Researcher: The target is LL-diaminopimelate aminotransferase, or a portion of it: MTTLFNGASNIAQYGGMAALEDEGLAEMKSLVPYYMENAAIIKKALDAKGLKTCGGINAPYVWAHFPGRKSWDVFSEILEKCQIVTTPGSGFGPAGEGFIRFSAFGHREDFSEAVKRLESL

The starting minibinder is: PSAREILKMNYQKMIDRQIKIMKKRGFSEDFIKEHYDYMKGQMEIIYDELYEFRKEVKGDGDEDEDEEDDN

How does it sit?

Modeller: All structures and binding outcomes here come from computation, and none is an experimental measurement. The binder lays two helices across the target. On the first, M14, R17, Q18 and I21 gather around target W72, while L7 and Y11 meet target F92. On the second, I46, L50, F53 and V57 cover a hydrophobic patch that includes target W63, F92 and F99. Binder R25 and E49 form salt bridges with target E80 and R101, respectively.

Researcher: Binder F27, in the loop between the helices, rests against target L79 and V85. What does F27Y do?

Modeller: The variant ranks about level with the start, which remains the running best. Y27 keeps target L79 but loses V85, and binder E34 settles against target S9. The added hydroxyl seems tolerated without offering an advantage.

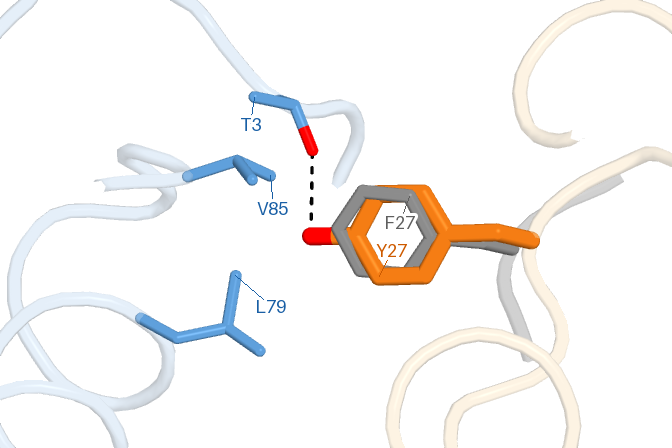
F27Y near target T3, L79 and V85, with the old side chain gray, the new one orange and target residues blue. Each close-up shows one of several predicted models, with close polar atoms joined by dashes; some don't hold up in repeat predictions, and the text doesn't count them.

Researcher: What about M14V/Y38E/Y47V? M14 touches target W72, T87, P88 and G91, Y38 hydrogen-bonds to target Y61, and Y47 meets target F92.

Modeller: It ranks lower and is set aside. No reliable binding arrangement emerges. Shrinking several interface side chains probably removes too much contact surface, but their effects cannot be separated.

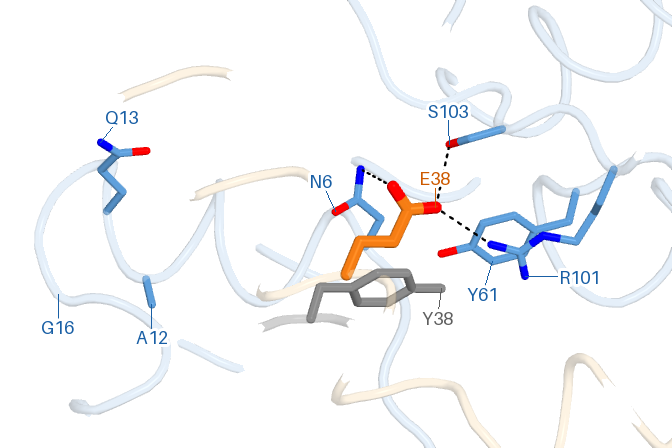
Y38E with target residues including A12, Y61, R101 and S103.

Researcher: F31, on the second helix, only grazes target S9 and V85. How does F31E fare?

Modeller: This substitution is predicted to strengthen binding, and becomes the running best. E31 has no consistent target partner, so contacts do not explain the gain. A charged side chain may suit a partly exposed position better than an underused aromatic ring.

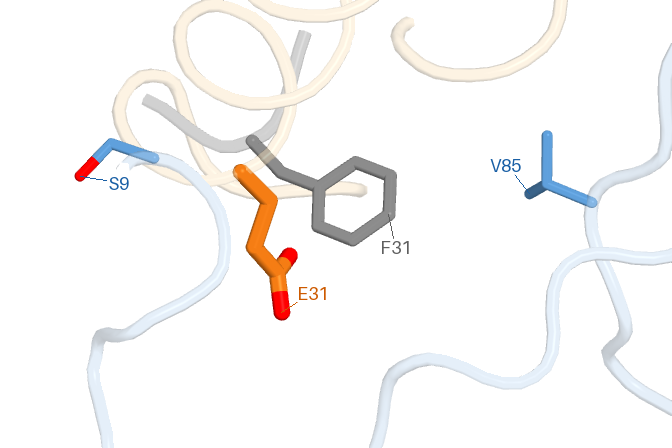
F31E beside target S9 and V85.

Researcher: And Y11W/R25N/L50Y? Y11 touches target F92 and shares a backbone hydrogen bond with G91. R25 lies against target L79 and E80, and L50 sits among target W63, G89, F92, G96 and F99.

Modeller: It ranks far lower, so the running best stays. W11 touches target T87 and F92 without the backbone bond, and N25 loses target E80. Y50 hydrogen-bonds to the target's G96 backbone but loses G89, while binder Y38 lets go of target Y61 and R101. The larger rings may shift the helices, though the shorter N25 could also be responsible.

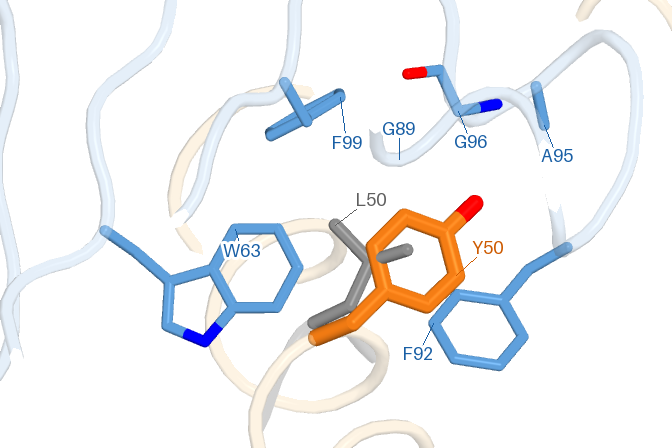
L50Y among target W63, G89, F92, A95, G96 and F99.

Researcher: In I21L/I46M/Y47H, the old I21 contacts target W72 and F75, I46 contacts target W63, F92 and R101, and Y47 contacts target F92. What happens?

Modeller: The variant ranks higher, and all three substitutions carry forward. L21 and H47 keep the same partners, while M46 exchanges target W63 for T87. Binder M14 now reaches target F92, and binder Q42 and R54 hydrogen-bond to target R101 and the A95 backbone, respectively, although binder Y38 loses its bond to target Y61. Flexible methionine may help the helices settle around target F92, but the credit belongs to the set.

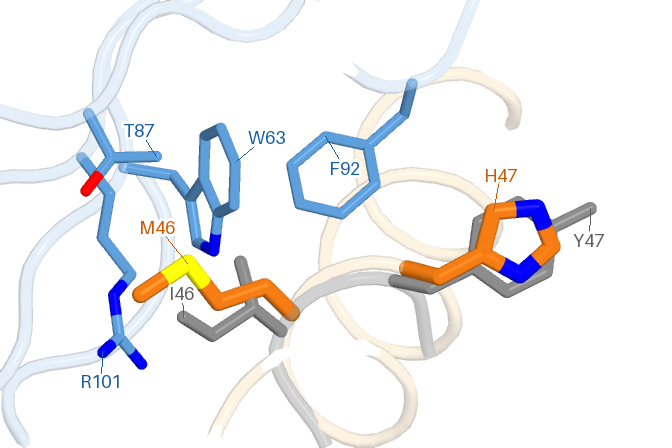
I46M and Y47H with target W63, T87, F92 and R101.

Researcher: M43 only brushes target F92. Does M43I matter?

Modeller: It is predicted to weaken binding sharply and is dropped. I43 still just skims target F92. Binder M14 loses that ring and binder Q42 loses its bond to target R101, while binder Y11 and Y38 regain bonds to target G91 and Y61. Isoleucine branches close to the backbone and may disturb how the helices fit together, so even a marginal contact position can matter.

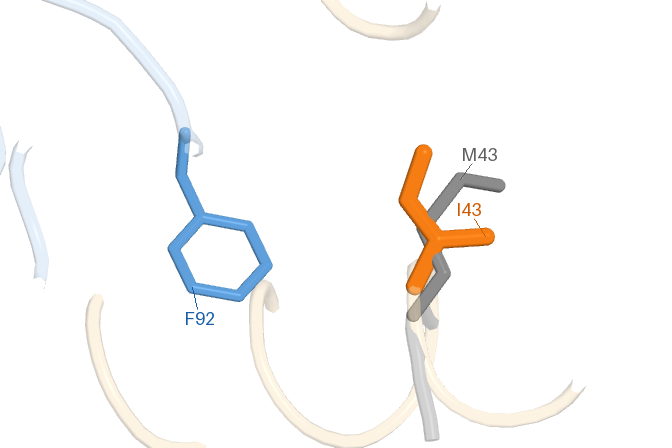
M43I next to target F92.

Researcher: How about R25A/F27Y/I32V? R25 touches target L79 and forms a salt bridge with E80, F27 meets target T3, L79 and V85, and I32 has no regular target contact.

Modeller: This one ranks much lower and is not kept. A25 retains only target L79. Y27 touches target F5, L79 and V85 and bonds to the Q83 backbone, while binder M14 and Q42 lose target F92 and R101. F27Y alone was neutral on the starting design, so the missing salt bridge is a plausible cause, though I32V is not excluded.

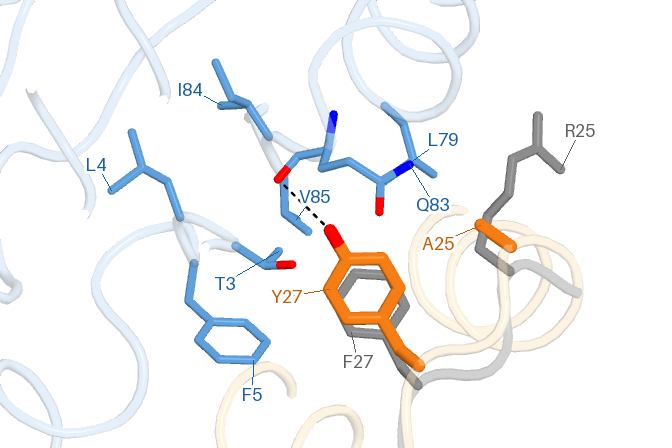
F27Y and R25A with target residues including L79, Q83 and V85.

Researcher: Take E31R/F53K/R54T. E31 now touches target F5. F53 lies against target K52, T53, C54, W63, A64, H65 and F99, and R54 meets target F99 and bonds to the A95 backbone.

Modeller: Predicted binding weakens greatly, leaving the running best unchanged. The variant cannot be placed with any certainty. Replacing a well-enclosed ring with charged lysine is probably costly, but the charge reversal and the loss of arginine could contribute.

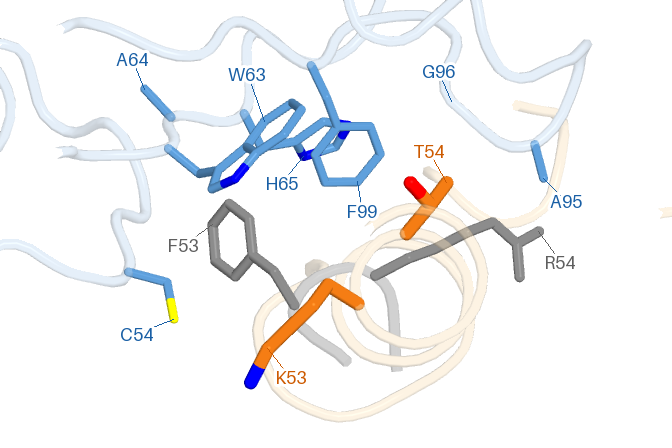
F53K and R54T overlaid on the earlier design's pose, near target W63, H65, A95 and F99.

Researcher: What of N10Y/E31W/M46Y? N10 grazes target G91, E31 touches target F5, and M46 lies against target T87, F92 and R101.

Modeller: It ranks far lower and is discarded. Again there is no dependable pose from which to read contacts. The added aromatic bulk may crowd the interface, perhaps where methionine could bend to fit.

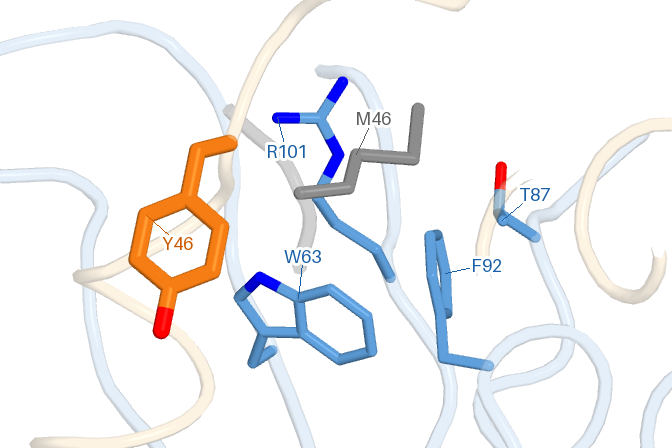
M46Y superimposed on the earlier design's pose, with target W63, T87, F92 and R101.

Researcher: In Y36R/V57L/E65L, only V57 has steady target partners beforehand, H65 and F99. How does that compare?

Modeller: It ranks higher and takes over as the running best. L57 keeps both partners and adds target K52, while binder R36 and L65 make no lasting target contact. Binder F27 gains target L4, and binder L50 loses target G96. Leucine's longer reach and preference for helices may help, although the other substitutions, which make the binder less negative, could matter too.

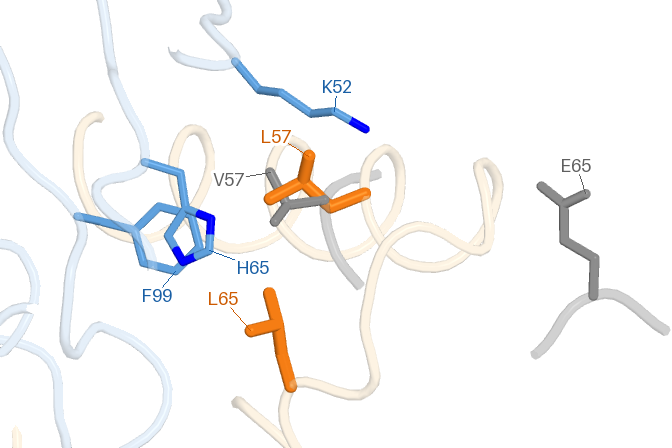
V57L and E65L, with target K52, H65 and F99.

Researcher: And Y11L/L21M/Q42D? Y11 rests on target F92, L21 on target W72 and F75, and Q42 hydrogen-bonds to target R101.

Modeller: The combination is predicted to weaken binding substantially and is left behind. L11 loses steady contact, and M21 trades target W72 for S76. D42 forms a salt bridge with target R101, and binder M39 reaches target T87. Those gains apparently cannot offset poorer coverage of the target's aromatic rings, or a possible cost of the shorter aspartate.

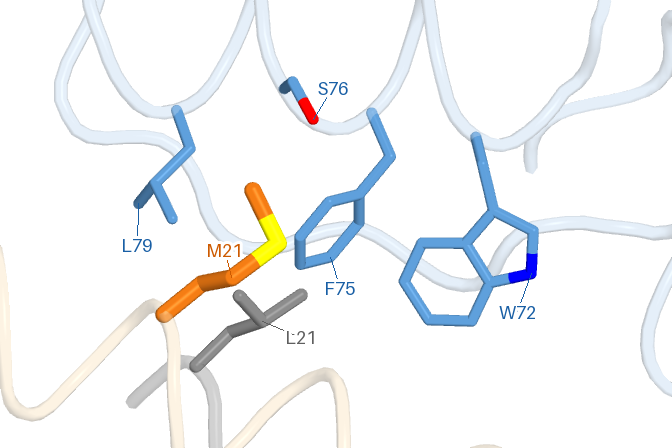
L21M beside target W72, F75, S76 and L79.

Researcher: What does Q42L do alone, given that same glutamine bond to target R101?

Modeller: It ranks far lower, with no trustworthy pose, so Q42 stays. Leucine cannot accept a hydrogen bond and would put a nonpolar group beside a charged arginine, which likely accounts for the loss.

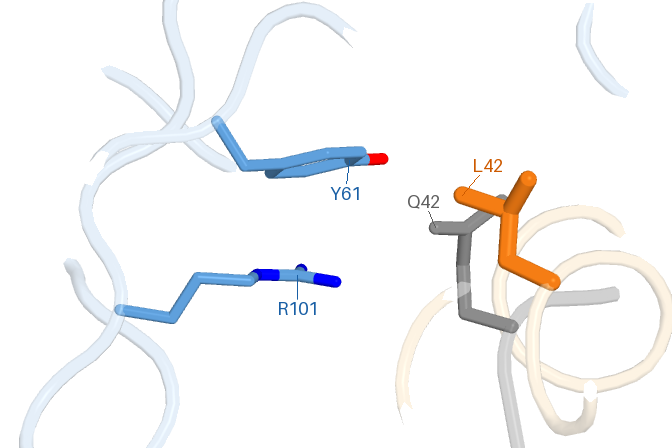
Q42L near target Y61 and R101.

Researcher: Consider L21F/F53N/L65F. L21 contacts target W72 and F75, F53 fills the patch around target W63, H65 and F99, and binder L65 has no settled partner.

Modeller: Binding is predicted to be much weaker, and the variant is not retained. Its placement is unresolved. Small, polar asparagine probably leaves the hydrophobic patch underfilled, and F21 may also be too bulky.

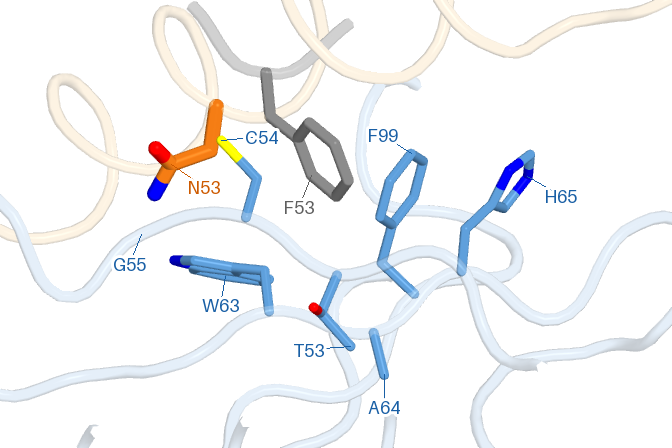
F53N with target residues including C54, W63, H65 and F99.

Researcher: What about Y11F/R17K/F53W? Y11 touches target F92, R17 touches target W72, and F53 occupies that same patch.

Modeller: It also ranks far below the running best, which stands. F11 and K17 keep their partners. W53 touches target C54, G55 and W63 but loses K52, T53, A64, H65 and F99. Binder L57 and K58 pick up nearby contacts, while binder R25 loses target E80. Tryptophan seems not to fit where phenylalanine does, though it is not tested alone.

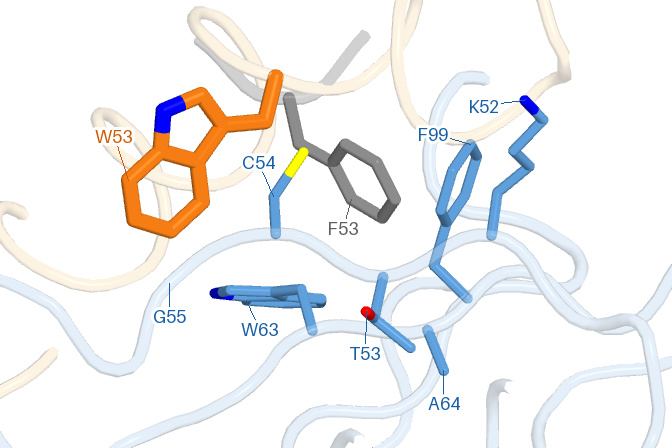
F53W with target residues including C54, G55, W63 and F99.

Researcher: In H35Y/Y38F/L65R, H35 skims target L4 and V85, Y38 touches target A8 and Y61 and hydrogen-bonds to R101, and binder L65 lacks a stable contact. What is predicted?

Modeller: A large weakening of binding, so none of these carries forward. Y35 rests on target V85, and R65 finds no partner. F38 touches target I11 in place of tyrosine's partners, and binder M14 and F27 lose target F92 and L79. The missing hydroxyl may have anchored the ring, although Y35 could also displace it.

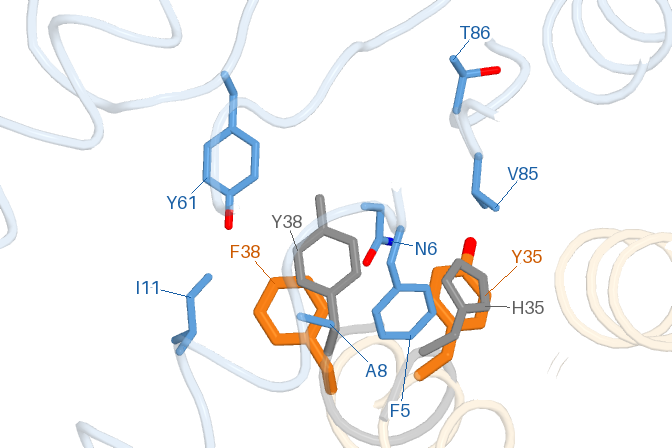
Y38F and H35Y with target residues including A8, I11, Y61 and V85.

Researcher: How does E31I/L57V/E68Y fare? E31 now hydrogen-bonds to target T2, L57 meets target K52, H65 and F99, and E68 has no consistent target contact.

Modeller: It ranks lower, and the running best holds. I31 and Y68 have no steady partners, while V57 keeps leucine's. Binder M14 loses target F92 and binder Q42 loses target R101, though binder Y38 and L50 gain a bond to target Y61 and contact with G96. The result fits a preference for glutamate at binder position 31 or leucine at 57, without distinguishing them.

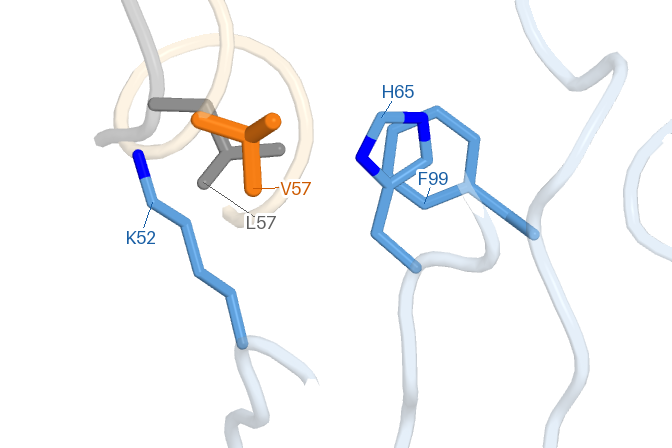
L57V beside target K52, H65 and F99.

Researcher: I45, within the second helix, lightly touches target R101. What does I45P do?

Modeller: The ranking is essentially unchanged, and the substitution is not adopted. P45 makes no steady target contact. Binder F27, H35 and E49 gain target F5, N6 and Y61, while binder M14, F27 and Y38 lose target F92, L4 and Y61, respectively. Proline usually disrupts helices, and these contacts do not explain why it is tolerated.

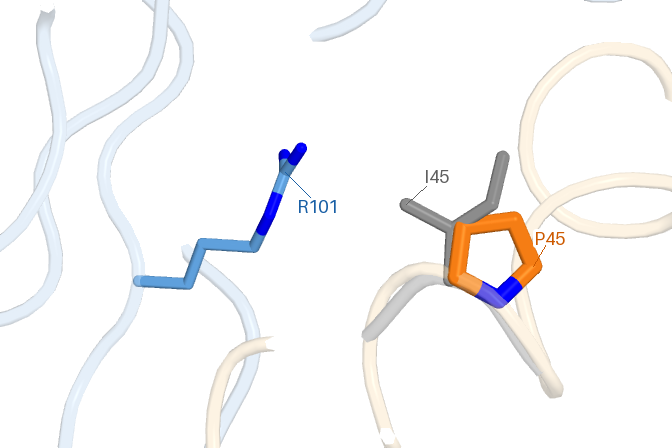
I45P next to target R101.

Researcher: Which design is best overall?

Modeller: The one carrying I21L/F31E/Y36R/I46M/Y47H/V57L/E65L. It ranks far higher than the start, with a confidently predicted interface: PSAREILKMNYQKMIDRQIKLMKKRGFSEDEIKEHRDYMKGQMEIMHDELYEFRKELKGDGDEDLDEEDDN

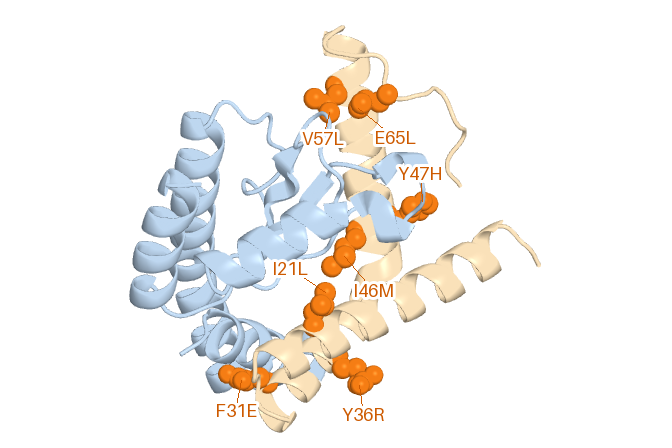
The final complex, with the target pale blue, the binder pale orange and side chains that differ from the start as orange spheres.

Researcher: What does this target want from a binder?

Modeller: The predictions favor closely fitted hydrophobic side chains over its exposed aromatic rings. Binder M14 and L21 cover the target's W72 region, and binder Y11, M46 and H47 surround target F92. Binder L50, F53 and L57 fill the patch around target W63, H65 and F99.

They also favor polar partners around those patches: binder Y38, Q42 and E49 for target R101, binder R25 near target E80, and binder Q18 and R54 for the target's backbone at T86 and A95.

The clearest evidence comes from single substitutions, which favor glutamate over phenylalanine at binder position 31, glutamine over leucine at 42, and methionine over isoleucine at 43. The combined variants suggest avoiding charged, smaller or bulkier replacements for binder F53, extra bulk at 46 and 50, and the removal of polar groups that reach target R101 or E80.